A leucine on a helix near the target's C terminus stands out in this site, because the starting nanobody surrounds it with side chains from both CDR1 and CDR2. The target is the gp18 domain-containing baseplate plug protein of cyanophage Pam3, possibly just one domain of it. All structures and binding effects below come from computer models, so none should be taken as an experimental result.

Target sequence: MIRIEFDPTNYNQLFSVILDSVEYMFHLSWNNSLSKRGFRESGWELTIYDPVLFDINDFLNSGEAQYDALIQGATKLMPNTQILNNSYFTKLPTGVLFCGDRSPEKGLSDEEYYIGLDNFGVGKRFDLYYTTREEALSL

Starting nanobody: DVQLVESGGGVVQPGGSLRLSCVASGYTSLILLMGWYRQAPGKEREKVAHINMFGDTDYADSAKGRFTISRDESKNTVYLQMNSLRPEDTAAYYCRAYNIVTERDYWGQGTLVTVSS

The predicted pose of the binder on its target:
């Protein structure tokens, strides 16, 4: 299992990551939405791009989605939930990308069991992990 | 904390079948790995089968072709279907869940399986 490094103080960031020996471009951003149940609500979102097709200058200038480079659209990060729709998108790695709970003793209430601005990243309750499909079957 | 409760053990004749169940509670929606282990009197605990969140399975050689591990995602339940049971299968059977993030093992208290004529 690997931990994916990112800057928890940067609420709109781009970084490369290698999963299963394949490079991906991650766009990790905070969406300040006021949505309710069944709709988008405030939280971290991850968008996954093909780094070969991704135009960083166009992205920085427009802020718009890079449709030609898009592998998976903005996905809200939820605790202990698979992020990858790898049954739909064939370019995705086959393992599990998820936000792992490092402190399960802290509670499961809706207010406490969400990935917010102050509890995500290194040394925090939730962090971003990837494990291969094979690792998820052995010890 | 994750809590595991096994059920379905009992006494059965050789060649018979049993279905073990393990209900997991007090955990989050994502369990990457669950499995069944067994310990016969005077022996070390051994793996019987693993299942991951994708439905991939792994069996000990002694279980292949006779035992089937499965999961019900909606009920957080893992099953072990045991067919063609032999006296050598007599053991306490334990459910295991592994948290890869905290590196913690969770074990049930076990369910007893006795295969005898």
């Amino acid at each position: 299992m690997i931990r994916i490094e990112f800057d928890p103080t940067n609420y709109n960031q781009l970084f490369s990551v290698i999963l299963d020996s394949v490079e991906y471009m991650f766009h990790l951003s905070w969406n300040n939405s006021l949505s309710k149940r069944g709709f988008r609500e405030s939280g971290w979102e991850l968008t996954i791009y093909d780094p070969v097709l991704f135009d960083i200058n166009d992205f920085l200038n427009s802020g718009e989605a890079q449709y030609d480079a898009l592998i998976q659209g903005a996905t809200k990060l939820m605790p202990n939930t698979q992020i990858l729709n790898n049954s739909y998108f064939t370019k995705l790695p086959t393992g599990v990308l998820f936000c792992g709970d490092r402190s399960p003793e802290k509670g499961l209430s809706d207010e406490e069991y969400y990935i917010g601005l102050d509890n995500f990243g290194v040394g925090k309750r939730f962090d971003l992990y990837y494990t291969t499909r094979e690792e998820a079957l052995s010890l | 904390d994750v809590q595991l409760v096994e059920s379905g053990g009992g006494v059965v004749q050789p060649g018979g079948s049993l279905r073990l169940s393990c209900v997991a509670s007090g955990y989050t929606s994502l369990i990457l790995l669950m499995g069944w282990y067994r310990q016969a009197p005077g022996k070390e605990r051994e793996k019987v089968a693993h299942i991951n969140m994708f439905g991939d399975t792994d069996y000990a050689d002694s279980a292949k072709g006779r035992f089937t591990i499965s999961r019900d995602e909606s009920k957080n339940t893992v099953y072990l279907q045991m067919n063609s049971l032999r006296p050598e299968d007599t053991a306490a059977y334990y459910c295991r869940a592994y948290n890869i993030v905290t590196e913690r093992d969770y074990w049930g208290q076990g369910t007893l399986v006795t295969v005898s004529s």

Numbering is sequential along each chain, with no antibody scheme. That leucine is target Leu137, next to Arg133, Ala136 and the terminal Leu139. The site continues across strand residues Val96 and Phe98 to Asn80, Asp101 and Pro104. Mutations are always in the nanobody, and each mutant is compared with the baseline, the best design so far.

F54D/D56I changes CDR2, where Phe54 rests on target Gly95, Val96 and Arg133, and Asp56 touches Leu137 and forms a salt bridge with Arg133. The mutant is predicted to bind worse. It docks differently, with both new residues only grazing the target around Arg102. Losing an aromatic contact and a charge pair together probably unsettles the original pose.

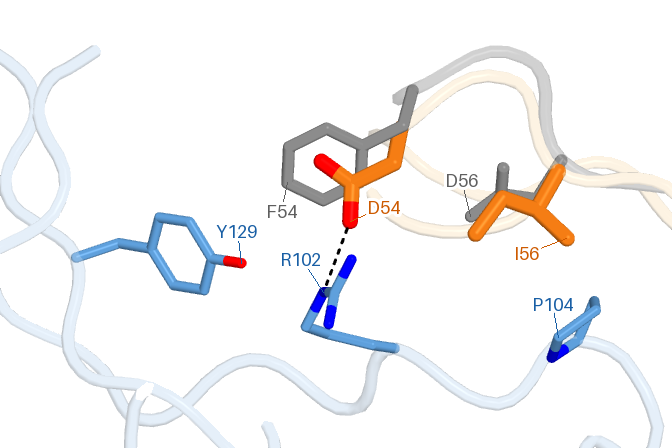
F54D/D56I near target Arg102, Pro104 and Tyr129, with the old binder laid onto the new pose, old side chains in gray, new ones in orange and target residues in blue. The close-ups each come from a single predicted structure, whose polar contacts are dashed; only those that persist from model to model count as bonds in the text.

T57R/V101Y replaces Thr57, which brushes target Leu137, and CDR3's Val101, which sits against target Phe98, Gly100, Arg102 and Tyr129. Predicted binding is much weaker. No reliable pose emerges, so the contacts offer no explanation, though tyrosine may be too large for the valine's space.

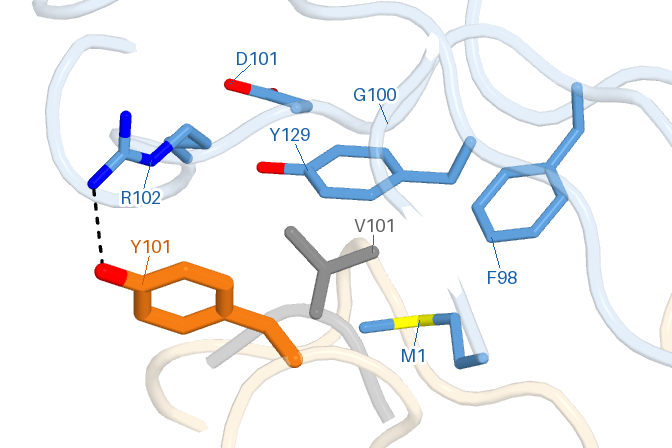
V101Y with target Phe98, Gly100, Arg102 and Tyr129.

F54Q/D56W again replaces the ring on target Val96 and the acid paired with target Arg133. The pair is predicted to be damaging. Gln54 meets target Gln82 and Val96, and Trp56 covers Gly95, Val96, Arg133 and Leu137, but binder Leu33 and Asn52 leave Leu137. The added bulk apparently fails to make up for this and the missing salt bridge.

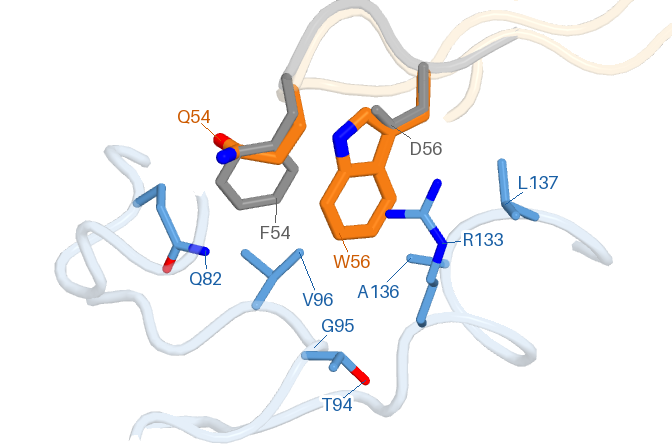
F54Q/D56W with target Gln82, Val96, Arg133 and Leu137, the old binder laid onto the new pose.

T28W/I31Q alters two CDR1 residues that have no steady contact with the target. This mutant is expected to be a stronger binder and becomes the baseline. Gln31 hydrogen bonds to target Asn80 and the Asp101 backbone and lies against Gly100, while Trp28 only skims Leu108. An amide suits that polar patch, making glutamine the likelier contributor, although the two mutations are not separated here.

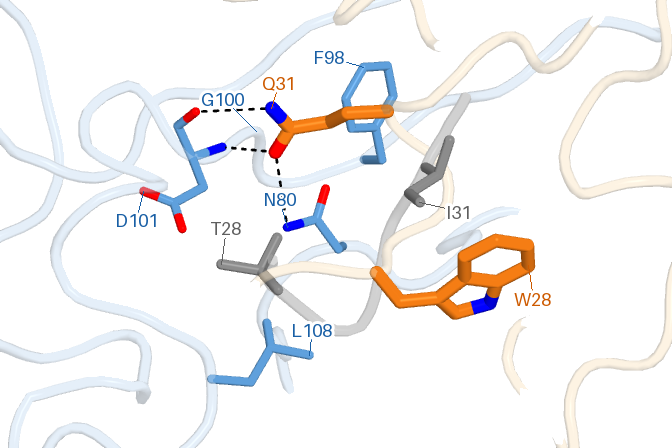
T28W/I31Q with target Asn80, Gly100, Asp101 and Leu108, the old binder laid onto the new pose.

Y27F/Q31L changes that glutamine along with Tyr27, which in this baseline hydrogen bonds to target Asn80 and Asp101 and touches Pro104 and Leu108. Predicted binding is weaker. Phe27 lies on target Pro104 and Gly107, Leu31 lies on Asn80 and Phe98, and binder Leu30 loses its contacts. Neither new side chain can hydrogen bond, which plausibly loosens CDR1.

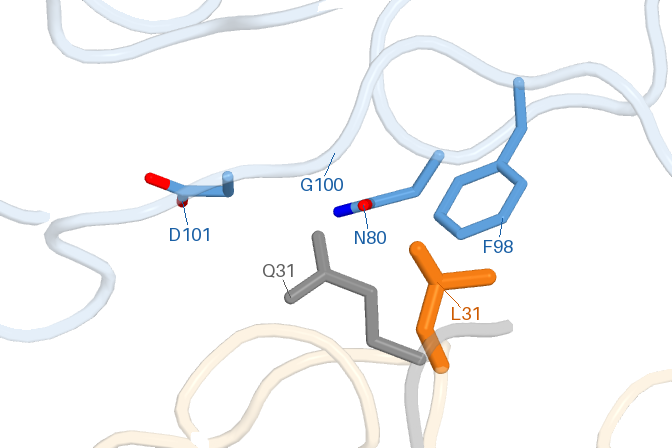
Q31L with target Asn80, Phe98, Gly100 and Asp101.

Q31I/V101I restores the original isoleucine in place of the amide bonded to target Asn80, and enlarges the valine on target Phe98, Arg102 and Tyr129. It is predicted to bind far worse. Ile31 touches only target Phe98, and binder Leu30 again disengages. Ile101 keeps the valine's partners, so the lost hydrogen bonds are the more visible cause, but crowding at 101 remains possible.

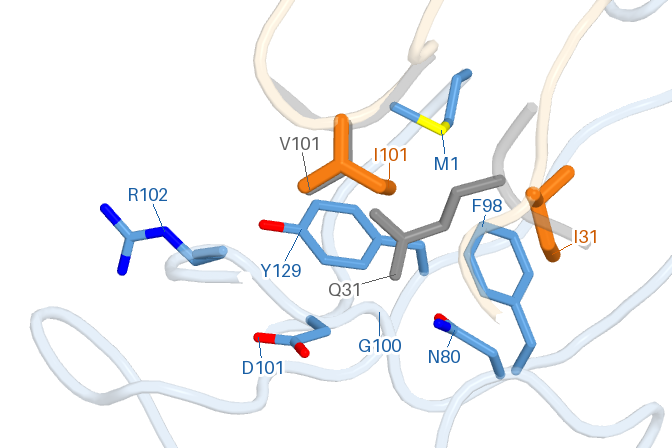
Q31I/V101I with target Asn80, Phe98, Arg102 and Tyr129.

Y27W/N52E replaces the tyrosine bonded to target Asn80 and Asp101, plus Asn52, which bonds to the target Arg133 backbone and touches Leu137. The combination is predicted to be severely damaging. The model finds no dependable pose, leaving the cause open. A charge against the helix's nonpolar side chains could be costly, as could the larger ring.

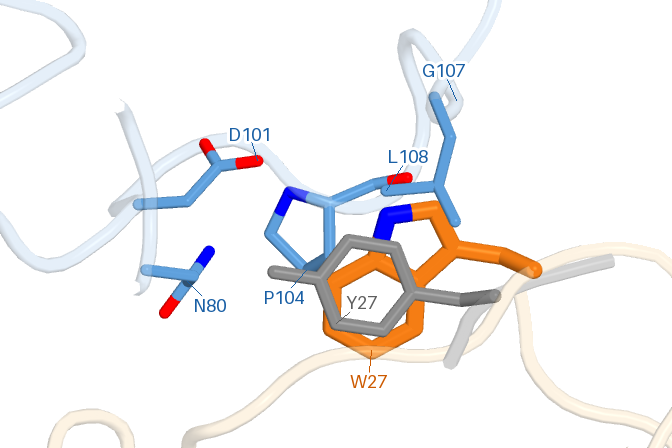
Y27W with target Asn80, Asp101, Pro104 and Leu108, the mutant laid onto the earlier pose.

Y27K/H50F changes the same tyrosine and His50, which hydrogen bonds to the target Leu137 backbone and touches Leu139. The mutant is expected to be a weaker binder. Lys27 makes a salt bridge with target Asp110, touches Tyr113 and bonds to Asn80 through backbone. Phe50 retains Leu139 but cannot make the histidine's hydrogen bond, and binder Leu33 and Asn52 slip off Leu137, which may outweigh the new charge pair.

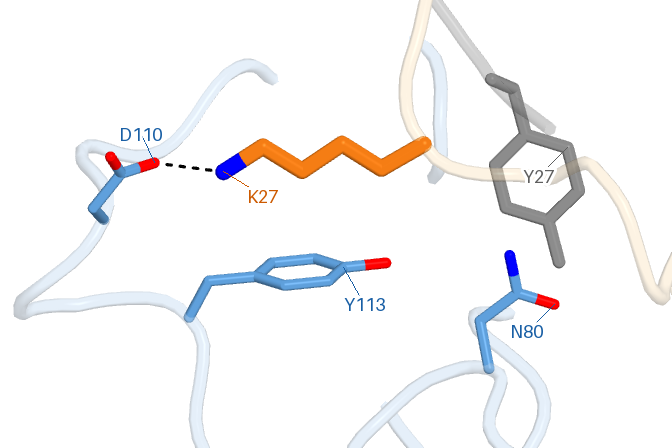
Y27K with target Asn80, Asp110 and Tyr113, the old binder laid onto the new pose.

Y27K/Q31H replaces both CDR1 side chains that bond to target Asn80 and Asp101. This one is predicted to bind worse. Lys27 again finds target Asp110 and His31 keeps a hydrogen bond to Asn80, but neither reaches Asp101. Polarity alone seems insufficient, so reach and geometry probably matter too.

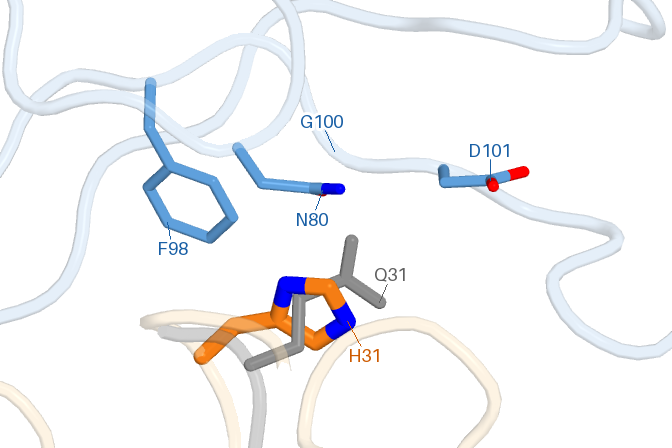
Q31H with target Asn80, Gly100 and Asp101.

In CDR3, N99V/T102D changes Asn99, which just reaches target Pro104, and Thr102, which lies against target Arg102 and Pro104. Predicted binding is far weaker. An acid near that arginine might look attractive, but no trustworthy pose results, and there are no contacts to show which mutation is responsible.

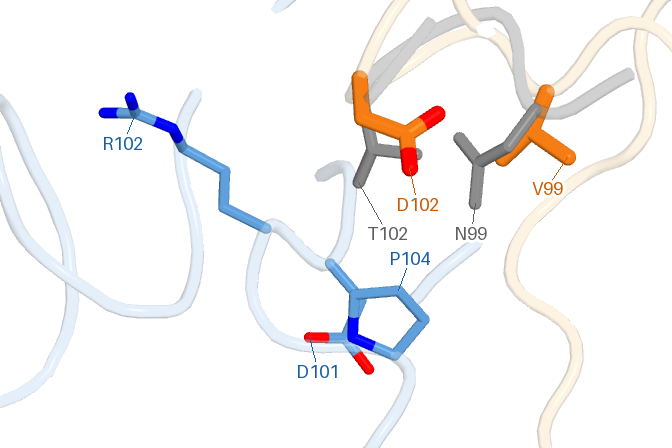
N99V/T102D with target Asp101, Arg102 and Pro104.

D56R/Y98F reverses the charge facing target Arg133 and removes the hydroxyl from Tyr98, which rests on target Leu139. Together they are predicted to be damaging. Arg56 forms a salt bridge with target Glu134 instead and Phe98 of the binder stays on Leu139, but binder His50 and Arg96 lose that leucine. Placing a positive charge beside Arg133 may cost more than the new bridge returns.

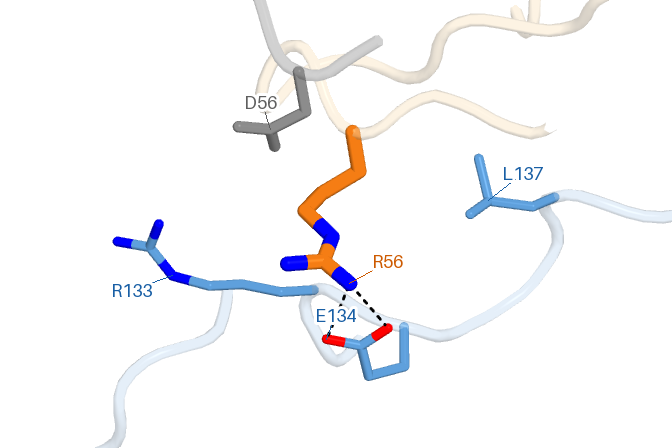
D56R with target Arg133, Glu134 and Leu137.

N52H/D56L changes two CDR2 residues that each touch target Arg133 and Leu137. It is expected to be a much weaker binder. His52 hydrogen bonds to the target Ala136 backbone, Leu56 hardly reaches Arg133, and binder Leu33 and His50 lose their hold on Leu137. The missing salt bridge and a disturbed fit around the helix probably add up.

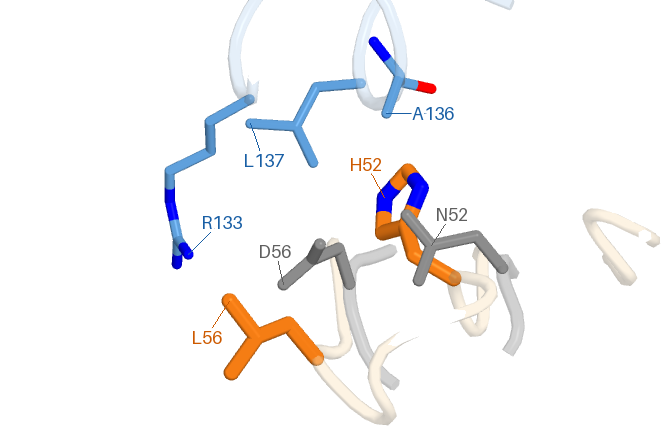
N52H/D56L with target Arg133, Ala136 and Leu137.

Q31A/V101M shortens the glutamine at target Asn80 and Asp101 and lengthens the valine at target Phe98, Arg102 and Tyr129. The mutant is predicted to bind much worse. Ala31 makes no lasting contact, while Met101 gains target Gly100 and Asp101 but gives up Arg102. The absent amide is again a likely cause, and a flexible methionine may fit less well than valine.

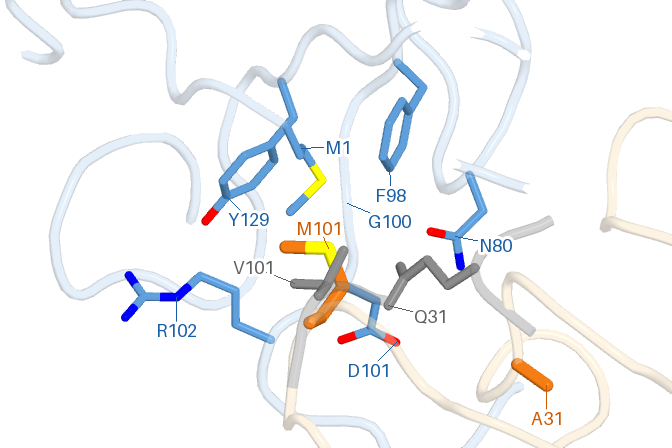
Q31A/V101M with target Asn80, Phe98, Asp101, Arg102 and Tyr129.

H50V/F54Y replaces the histidine bonded to the target Leu137 backbone and adds a hydroxyl to the ring on target Val96 and Arg133. Predicted binding is weaker. Val50 scarcely touches Leu137, and Tyr54 keeps Val96 but trades Arg133 for Gln82. As with phenylalanine at 50, the backbone hydrogen bond is gone, a plausible shared cause.

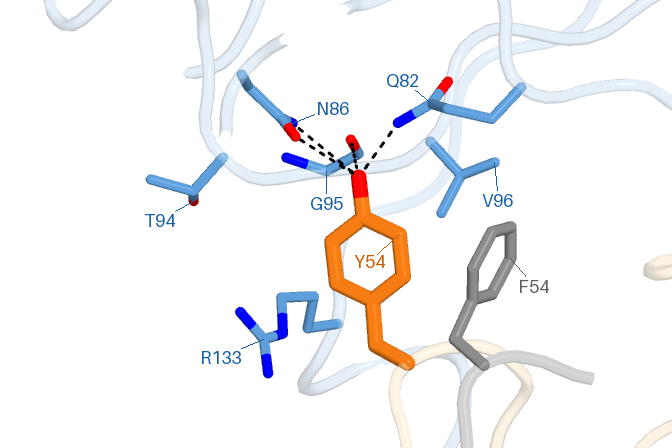
F54Y with target Gln82, Val96 and Arg133.

I51L/N52L changes Ile51, at the fringe of target Leu137, and the asparagine bonded to the target Arg133 backbone. The pair is predicted to be advantageous and joins T28W/I31Q in the baseline. Leu51 has no steady contact, while Leu52 settles on target Ala136 and Leu137. Binder Phe54 and Ile100 also gain target Phe98, and binder Arg96 bonds to the Leu139 backbone. Nonpolar packing at 52 seems worth more than the hydrogen bond, though Leu51 could help indirectly.

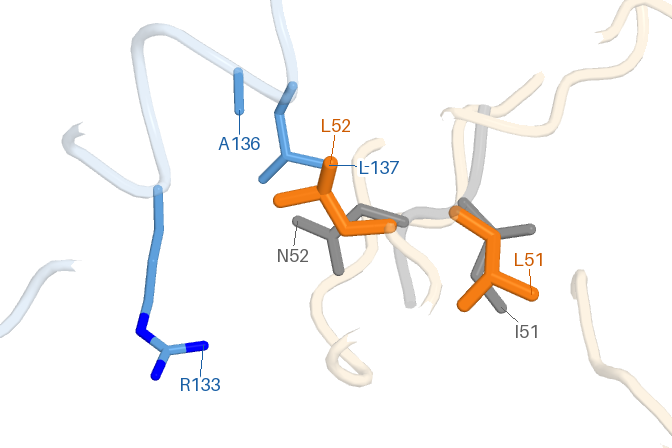
I51L/N52L with target Arg133, Ala136 and Leu137.

L33R/T57P replaces Leu33, which contacts target Leu137 and Leu139, and the threonine at the edge of Leu137. It is predicted to be strongly damaging. Arg33 bonds to the target Ser138 backbone and keeps Leu139 but leaves Leu137, while Pro57 makes no steady contact and binder His50 loses its hydrogen bond. A charge probably suits these leucines poorly, and proline may distort the end of CDR2.

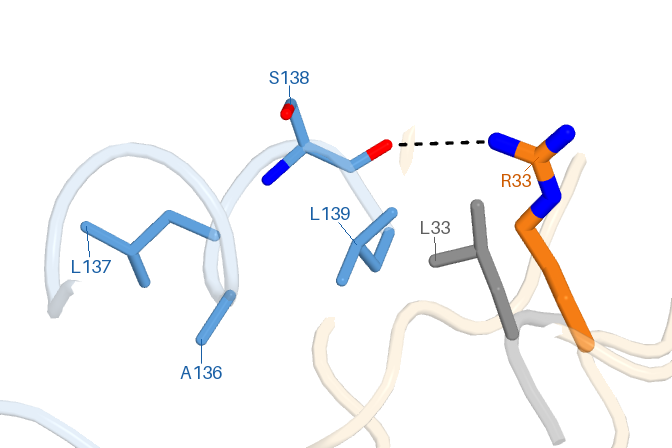
L33R with target Leu137, Ser138 and Leu139.

L52I/T57S reshapes the leucine on target Ala136 and Leu137 and trims Thr57 beside them. This mutant is expected to be a weaker binder. Ile52 keeps both partners and adds target Arg133, and Ser57 stays peripheral, yet binder Leu33 and Asp56 lose Leu137. Isoleucine branches closer to the backbone, which may displace its neighbors, so shape seems to count alongside hydrophobicity.

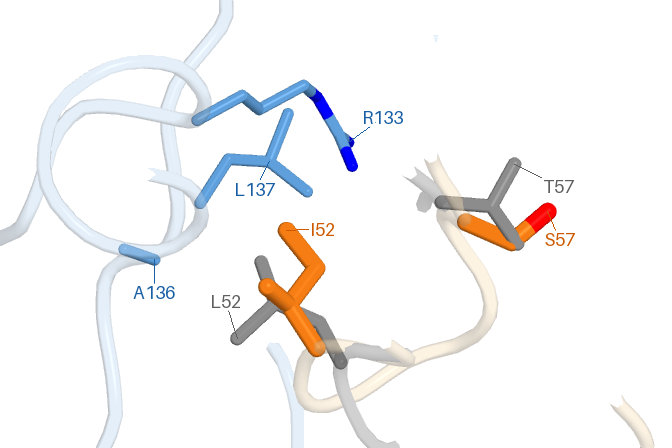
L52I/T57S with target Arg133, Ala136 and Leu137.

The best design overall is T28W/I31Q/I51L/N52L, which has a confidently modelled interface and is predicted to bind far better than the starting nanobody.

Final sequence: DVQLVESGGGVVQPGGSLRLSCVASGYWSLQLLMGWYRQAPGKEREKVAHLLMFGDTDYADSAKGRFTISRDESKNTVYLQMNSLRPEDTAAYYCRAYNIVTERDYWGQGTLVTVSS

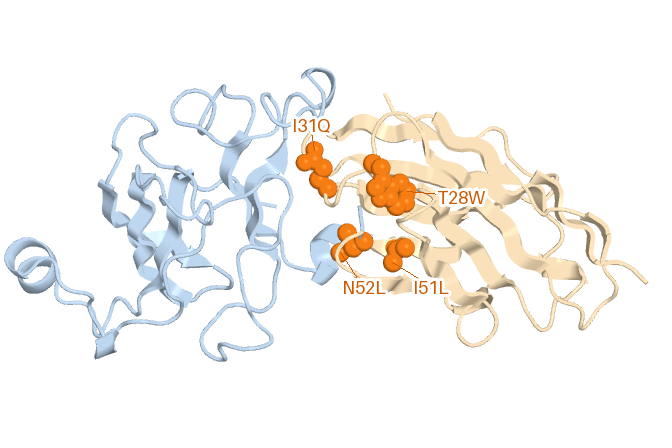
The final complex, with the target in pale blue, the binder in pale orange and side chains that differ from the start as orange spheres.

So what does this target want? Every mutant carries two mutations, so single-position preferences are inferences. Around target Ala136, Leu137 and Leu139, the predictions favor leucines at binder positions 33 and 52, with Tyr98 and Ile100 also covering Leu139. Polar groups belong where they have partners: binder His50 and Arg96 at the backbone of the two target leucines, and Asp56 opposite target Arg133.

On the strands, the predictions favor binder Phe54 over target Val96 and Phe98, and a compact binder Val101 against Phe98, Gly100, Arg102 and Tyr129. Near target Asn80, Asp101 and Pro104, they favor binder Gln31, which bonds to the Asp101 backbone, flanked by Tyr27, Leu30 and Thr102.

They disfavor replacing the acid at 56, the amide at 31 or the histidine at 50, putting charges at 33 or 52, and enlarging 101. New salt bridges to target Asp110 or Glu134 bring no net predicted gain, and mutants that pull binder Leu33 off target Leu137 are consistently predicted to bind worse.